Mutating a nanobody against a UPF0033 domain

How can a binder cover oily side chains when charged ones lie right beside them? Burying a nonpolar surface is usually favorable, but taking water away from a charge is costly unless a polar partner replaces it. This problem arises on a mostly helical face of a UPF0033 domain-containing protein from Candidatus Marsarchaeota group 2, where phenylalanine, methionine and leucine sit among arginines and a lysine.

Target: MPYSREVGRGVAVMSQESSGGVRVVDTRGMVCPYPSFEAARAFMQASSGEVIQLITDNEESARSSIPQLLERKGVEFKLEEKQGYWVITFRKP

Starting nanobody: QVQLAESGGGLVQPGGSLRLSCSASGGTSGLISMGWYRQAPGKQRELVASILAPPPPATNYADSVKGRFTISRDNVEKRVYLEMNNLKPEDTAVYYCNADSVDGEYWGQGTQVTVSS

The predicted pose of the binder on its target:
């Protein structure tokens, strides 16, 4: 048994929640700029090819701060609006 | 507006060590991360190392420098350090301090590191 489970896309590791090969980072309740900090943290910690879903209920973070951060890193993302929150999905290159 | 000032570059023999320093001043309250990029002649600028500004720290390194370079930061000042050990001729480049903030990306003017006999 390694201290992490078998490594591969979509396998749970010791860090954030993993759901179907996706690292889920839930920042609901945080106000600007903290969701952006957590997006950057998740990006730094992710392995190449890992998919991150960042969840925020802060509209400025979802529509401005996090998209601009990802654009500066050259990272494509998908923004989905839900009921009362947003999900931003991106992949660590 | 964030202003960055680098220092610590120079000429060193292979196997030697250098320590780079970078300080950020101005409007640093939105600072997300600081780090170092380098550019060798004829090559594209590449990430060397980065560190998250807010605690807890998280770091990222280029594979080519892992185990040889260490990025760290001052707790109360917006200052980062790059300890470069076991330097190789391939590390020769201009090293640029970089800061990523909620309002944009900022760059220093660069400091030359030359690794040569």

All structures and binding outcomes here are computed, not measured. Residues are numbered sequentially along each chain, not by an antibody scheme. Every step mutates the parent sequence, the best nanobody so far, and is compared with it.

Step 1. The binder's Ala58, in CDR2, only grazes target Met44 and Gln45, while Asp100, in CDR3, forms salt bridges with target Arg72 and Lys73. What does A58V+D100E do? Prediction: Predicted affinity rises, and both mutations enter the parent sequence. Val58 packs against Met44 and Gln45, and Glu100 keeps the salt bridges while reaching target Leu69, although binder Pro56 stops packing on target Arg41. Each larger side chain plausibly fills spare room, but their contributions cannot be separated.

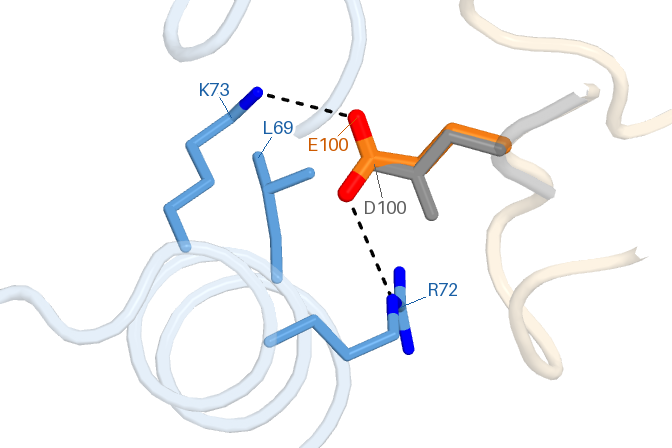
D100E beside target Leu69, Arg72 and Lys73, with the old side chain gray, the new one orange and target residues blue. Only one of the repeated predictions is pictured each time, with dashes for its possible hydrogen bonds; a bond that most other predictions lack is treated as absent in the text.

Step 2. Binder Pro54, in CDR2, rests against target Phe37. How does P54F fare? Prediction: It ranks lower and is dropped. Phe54 contacts both Phe37 and target Arg41, so added contact is not enough. Proline's compact ring and restricted backbone may suit this loop better.

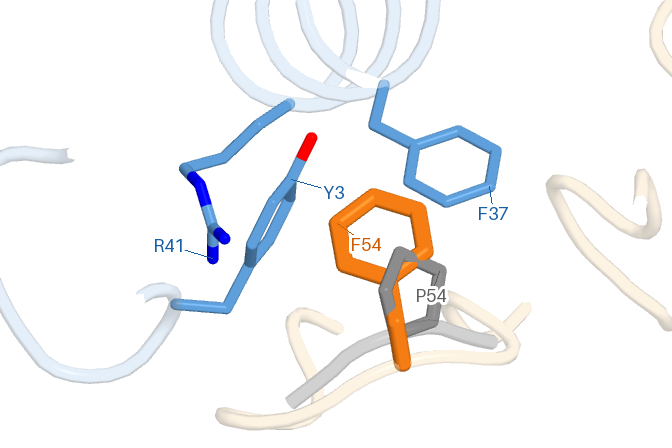
P54F near target Tyr3, Phe37 and Arg41, with the old binder laid onto the new pose.

Step 3. Besides Pro54 on target Phe37, consider binder Asp103, a CDR3 residue at the fringe of target Arg72. What follows from P54F+D103H? Prediction: The calculation disfavors the pair. Phe54 again lies against Phe37 and Arg41, and His103 hardly meets Arg72. Since P54F loses ground by itself, this says little about histidine.

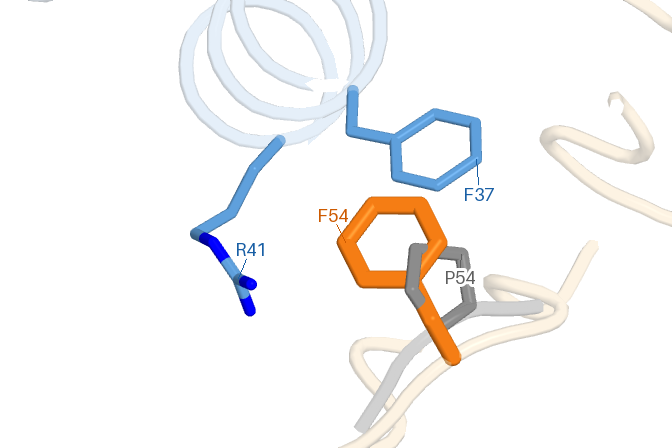
P54F with target Phe37 and Arg41.

Step 4. Binder Pro57, in CDR2, has no steady target contact, unlike Pro54 on Phe37. What is expected of P54F+P57V? Prediction: Predicted affinity falls. Phe54 contacts Phe37 and Arg41, while Val57 finds no partner. Binder Pro56 and Val102 gain packing on Arg41 and Phe37 respectively, but binder Leu52 loses target Ala40. The likeliest liability is P54F, common to these lower-ranked variants.

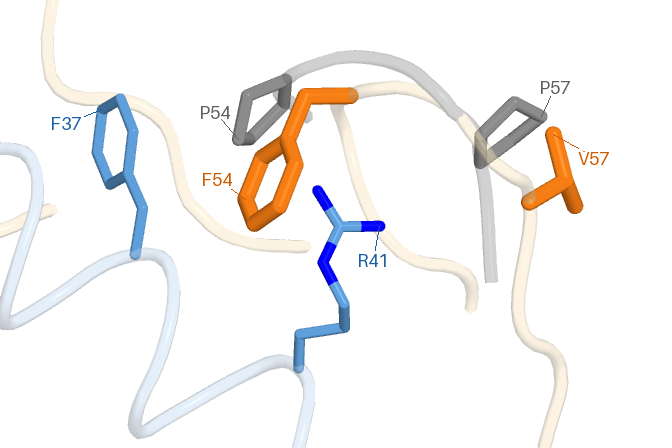
P54F+P57V near target Phe37 and Arg41.

Step 5. The backbone of binder Pro55, in CDR2, accepts a hydrogen bond from target Arg41. What happens with P55G? Prediction: The variant ranks far lower. Gly55 merely brushes Phe37, the backbone bonds from both positions 55 and 56 to Arg41 disappear, and Glu100 leaves Leu69. Glycine has a carbonyl too, so proline's role is probably to hold the loop's carbonyls in position.

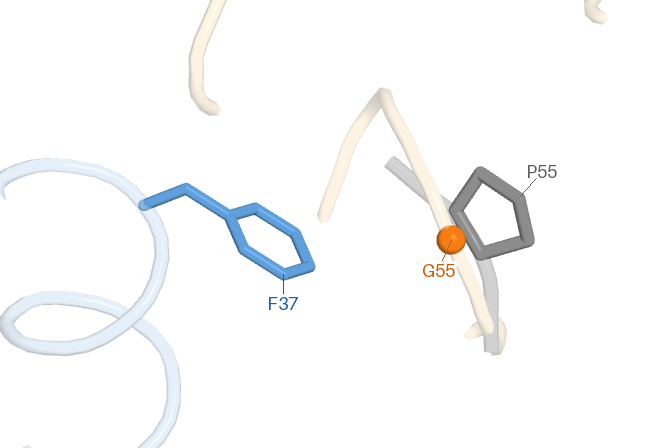
P55G beside target Phe37.

Step 6. Binder Leu52, in CDR2, packs against target Ala40, Arg41 and Met44, and Pro56 bonds to Arg41 through its backbone. How does L52R+P56G compare? Prediction: It is strongly disfavored by the calculation. No reliable bound arrangement emerges, so new contacts cannot be assigned. A positive charge beside Arg41 and a looser loop are both plausible causes, and neither is tested alone.

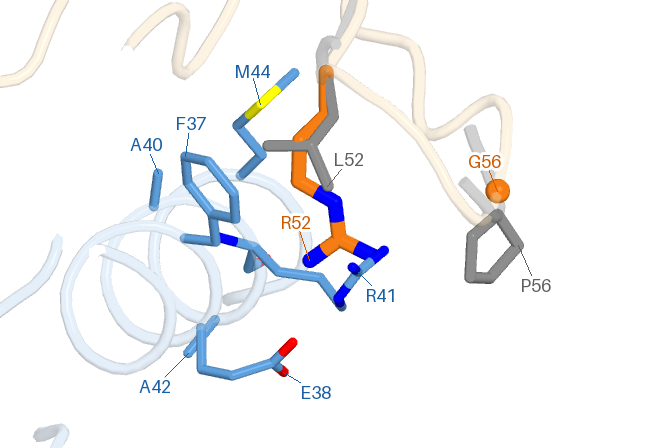
L52R+P56G laid onto the parent's pose, with target Phe37, Glu38, Ala40, Arg41, Ala42 and Met44.

Step 7. Binder Ile51, in CDR2, skims target Met44, and the backbone of Ser101, in CDR3, hydrogen-bonds to target Arg72. Where does I51F+S101D rank? Prediction: It ranks lower than the parent sequence. Phe51 still only skims Met44 and Asp101 keeps the backbone bond, so the contacts do not explain the decline.

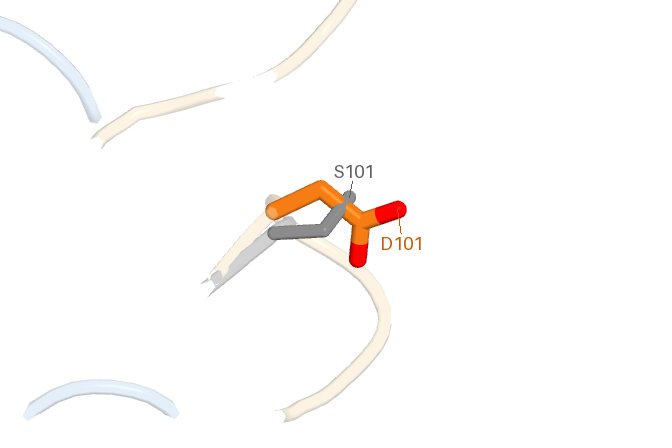
S101D, with no target residue close enough to draw.

Step 8. Binder Val58 sits against target Met44 and Gln45. What is the effect of V58N? Prediction: Predicted affinity falls. Asn58 trades that packing for a hydrogen bond to Arg41, while binder Pro56 packs on Arg41 and binder Asn60 on Met44. A nonpolar side chain seems to suit the methionine better than an amide, which is costly to strip of water.

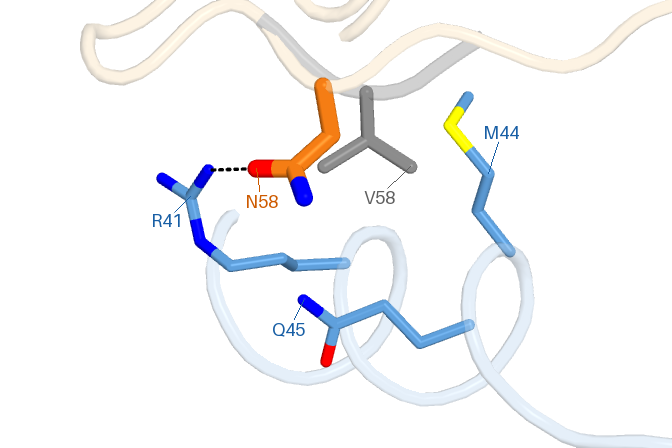
V58N among target Arg41, Met44 and Gln45.

Step 9. Binder Gly104, in CDR3, makes only glancing contact with target Arg72. What does G104A bring? Prediction: The calculation disfavors it. Ala104 remains marginal, although Glu100 now packs on Arg72, and Val102 gains a backbone bond to Arg72 and packing on target Ser65. These gains do not account for the result; perhaps the loop needs a backbone shape that glycine adopts more easily.

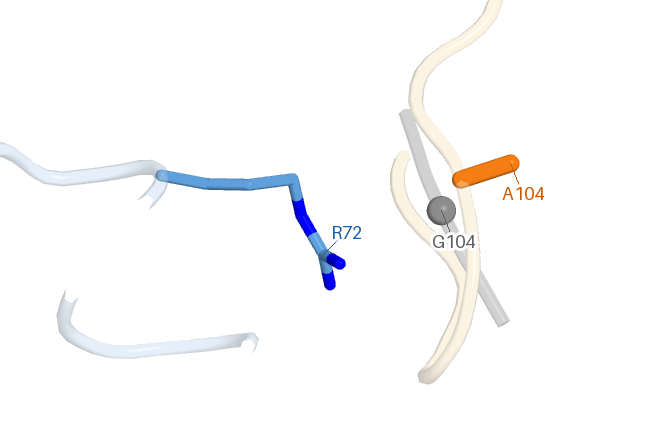
G104A next to target Arg72.

Step 10. Binder Ser101 engages target Arg72 through its backbone. How does S101V fare? Prediction: It ranks higher and is carried forward. The backbone bond persists, Glu100 shifts its packing from Leu69 to Arg72, binder Glu105 also packs on Arg72, and Val102 meets target Pro33. The benefit appears indirect: branched valine restricts the backbone and may settle CDR3 so that its neighbors fit better.

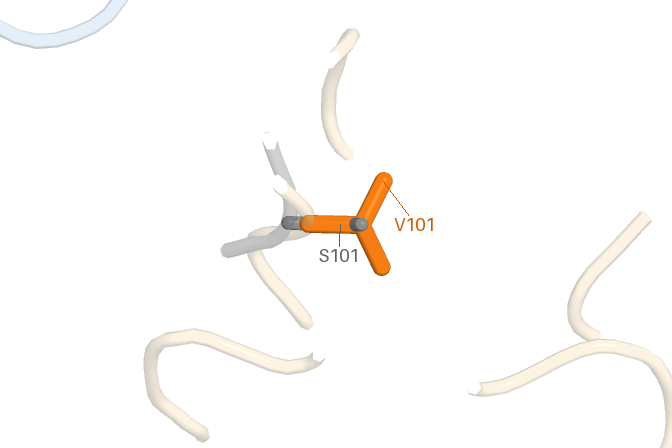
S101V, with no target residue within drawing range.

Step 11. Binder Pro57 still lacks a lasting partner on the target. What does P57V do alone? Prediction: Predicted affinity is essentially unchanged, and the parent sequence stays. Val57 makes no steady contact either, suggesting that this proline matters less than those at 54 and 55.

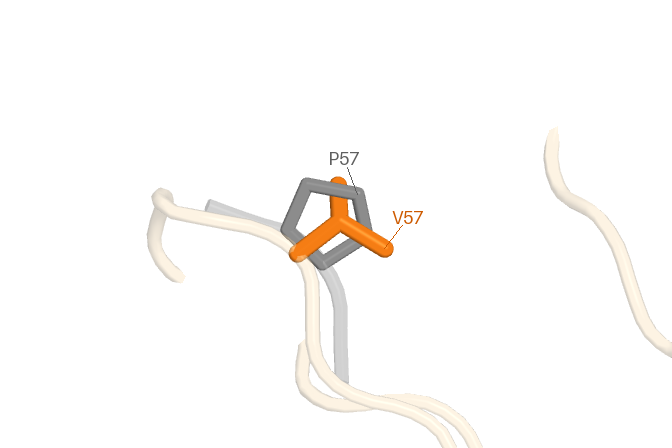
P57V, with no target residue near enough to show.

Step 12. Binder Pro55 bonds to target Arg41, while Asp103 lightly touches target Gln68 and Arg72. What comes of P55G+D103S? Prediction: The pair ranks lower. Positions 55 and 56 again lose their backbone bonds to Arg41, and Ser103 only grazes Arg72. The glycine could explain the loss, leaving serine's own effect unknown.

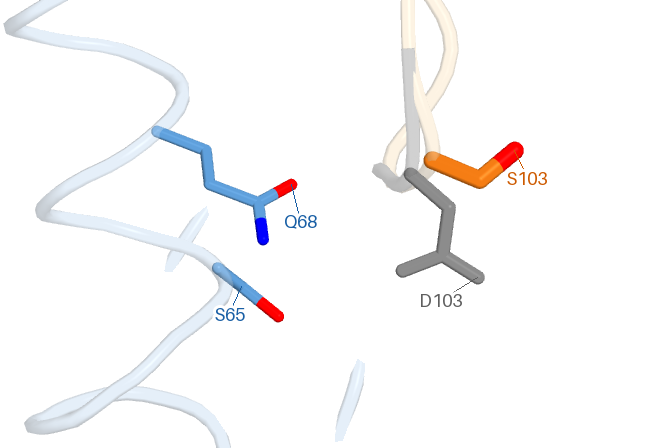
D103S near target Ser65 and Gln68.

Step 13. Binder Asp103 remains at the edge of target Gln68 and Arg72. What does D103H do alone? Prediction: Predicted affinity rises, and His103 joins the parent sequence. It packs against target Glu60 and hydrogen-bonds to it, a partnership that a negatively charged aspartate would resist. This contact was absent in step 3, where the binder carried Phe54 and Ser101, so the mutation's value may depend on its background.

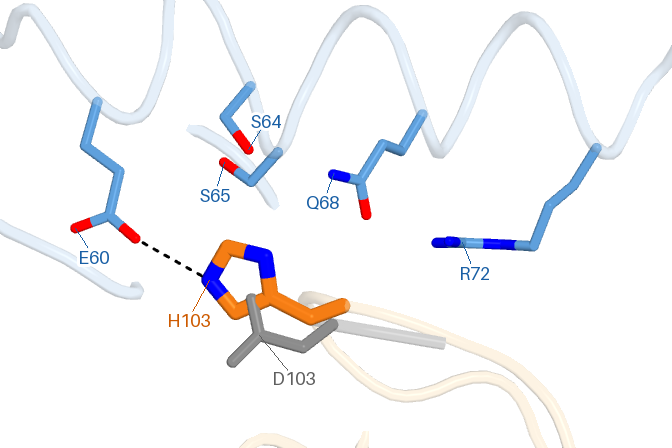
D103H with target Glu60, Ser64, Ser65, Gln68 and Arg72.

Step 14. Binder Pro56 offers its backbone to target Arg41, and Val58 covers target Met44 and Gln45. How does P56Y+V58A compare? Prediction: Predicted affinity falls sharply. Tyr56 packs on Phe37 and Arg41, but positions 55 and 56 lose their backbone bonds, Pro54 leaves Phe37, and Ala58 scarcely reaches Met44 and Gln45. The bulky ring may displace the loop while alanine leaves a gap, though their shares are unknown.

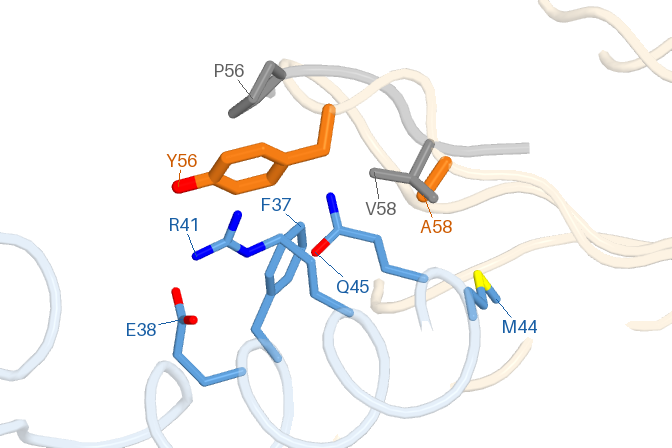
P56Y+V58A with target Phe37, Glu38, Arg41, Met44 and Gln45.

Step 15. Binder Pro55 bonds to target Arg41 in a parent sequence that now includes Val101 and His103. What does P55G do here? Prediction: It is disfavored by the calculation. Both backbone bonds to Arg41 vanish, and binder Ile32, in CDR1, loses Phe37. Leu52 picks up Phe37 and His103 bonds to Gln68, but these apparently cannot make up for a loosened CDR2.

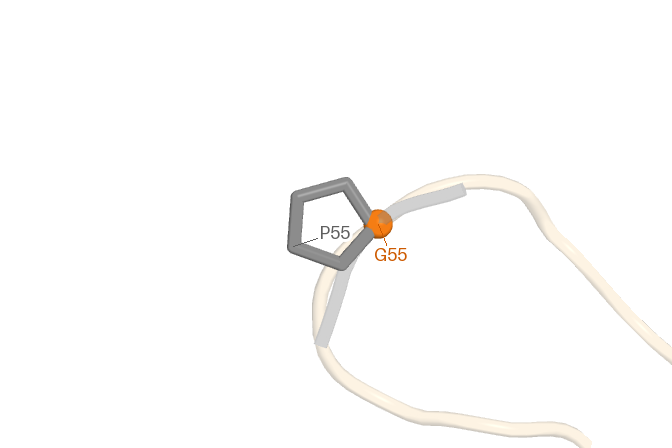
P55G, with no target residue close enough to draw.

Step 16. With His103 present, binder Pro57 still has no steady hold on the target. Where does P57V rank? Prediction: It ranks about level with the parent sequence and is not adopted. Val57 stays free of steady contact, and added packing of Pro56 on Arg41 brings no clear benefit.

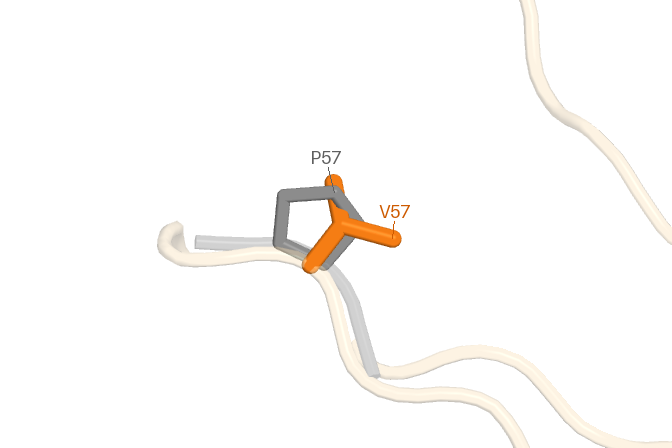
P57V, with no target residue in drawing range.

The best design overall comes from step 13 and carries A58V+D100E+S101V+D103H. It ranks far higher than the starting nanobody, and its interface is predicted with confidence.

Final nanobody: QVQLAESGGGLVQPGGSLRLSCSASGGTSGLISMGWYRQAPGKQRELVASILAPPPPVTNYADSVKGRFTISRDNVEKRVYLEMNNLKPEDTAVYYCNAEVVHGEYWGQGTQVTVSS

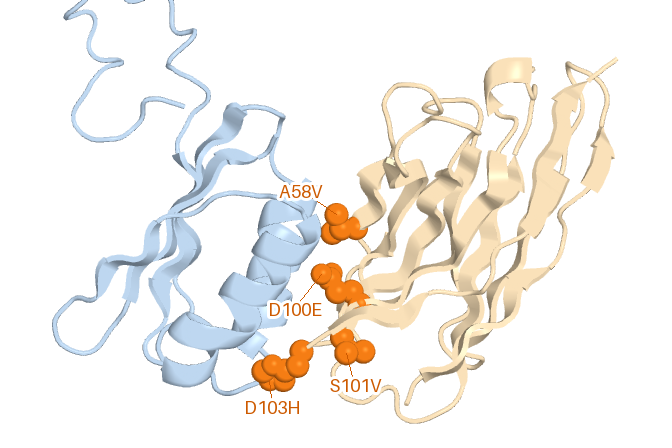
The final complex, with the target pale blue, the binder pale orange and side chains that differ from the start as orange spheres.

What does this target want from a binder? Around target Phe37, Ala40, Arg41 and Met44, the predictions favor aliphatic side chains on a firm loop. Binder Ile32 covers Phe37 and Leu69, Leu52 lies against Ala40, Arg41 and Met44, Pro54 meets Phe37, and Val58 covers Met44 and Gln45. Pro55 and Pro56 present backbone carbonyls to Arg41.

In CDR3, the predictions favor an acid at 100 facing target Arg72 and Lys73, valine at 101 with its backbone bonded to Arg72, histidine at 103 for target Glu60, and glycine at 104. Binder Val102 and Glu105 add packing on Pro33 and Arg72 respectively.

The calculation argues against phenylalanine at 54, glycine at 55, asparagine at 58 and alanine at 104, while position 57 accepts proline or valine. L52R+P56G, I51F+S101D and P56Y+V58A are disfavored only as tested, in pairs. Across this site, preserving loop shape appears to matter more for predicted binding than simply adding contacts.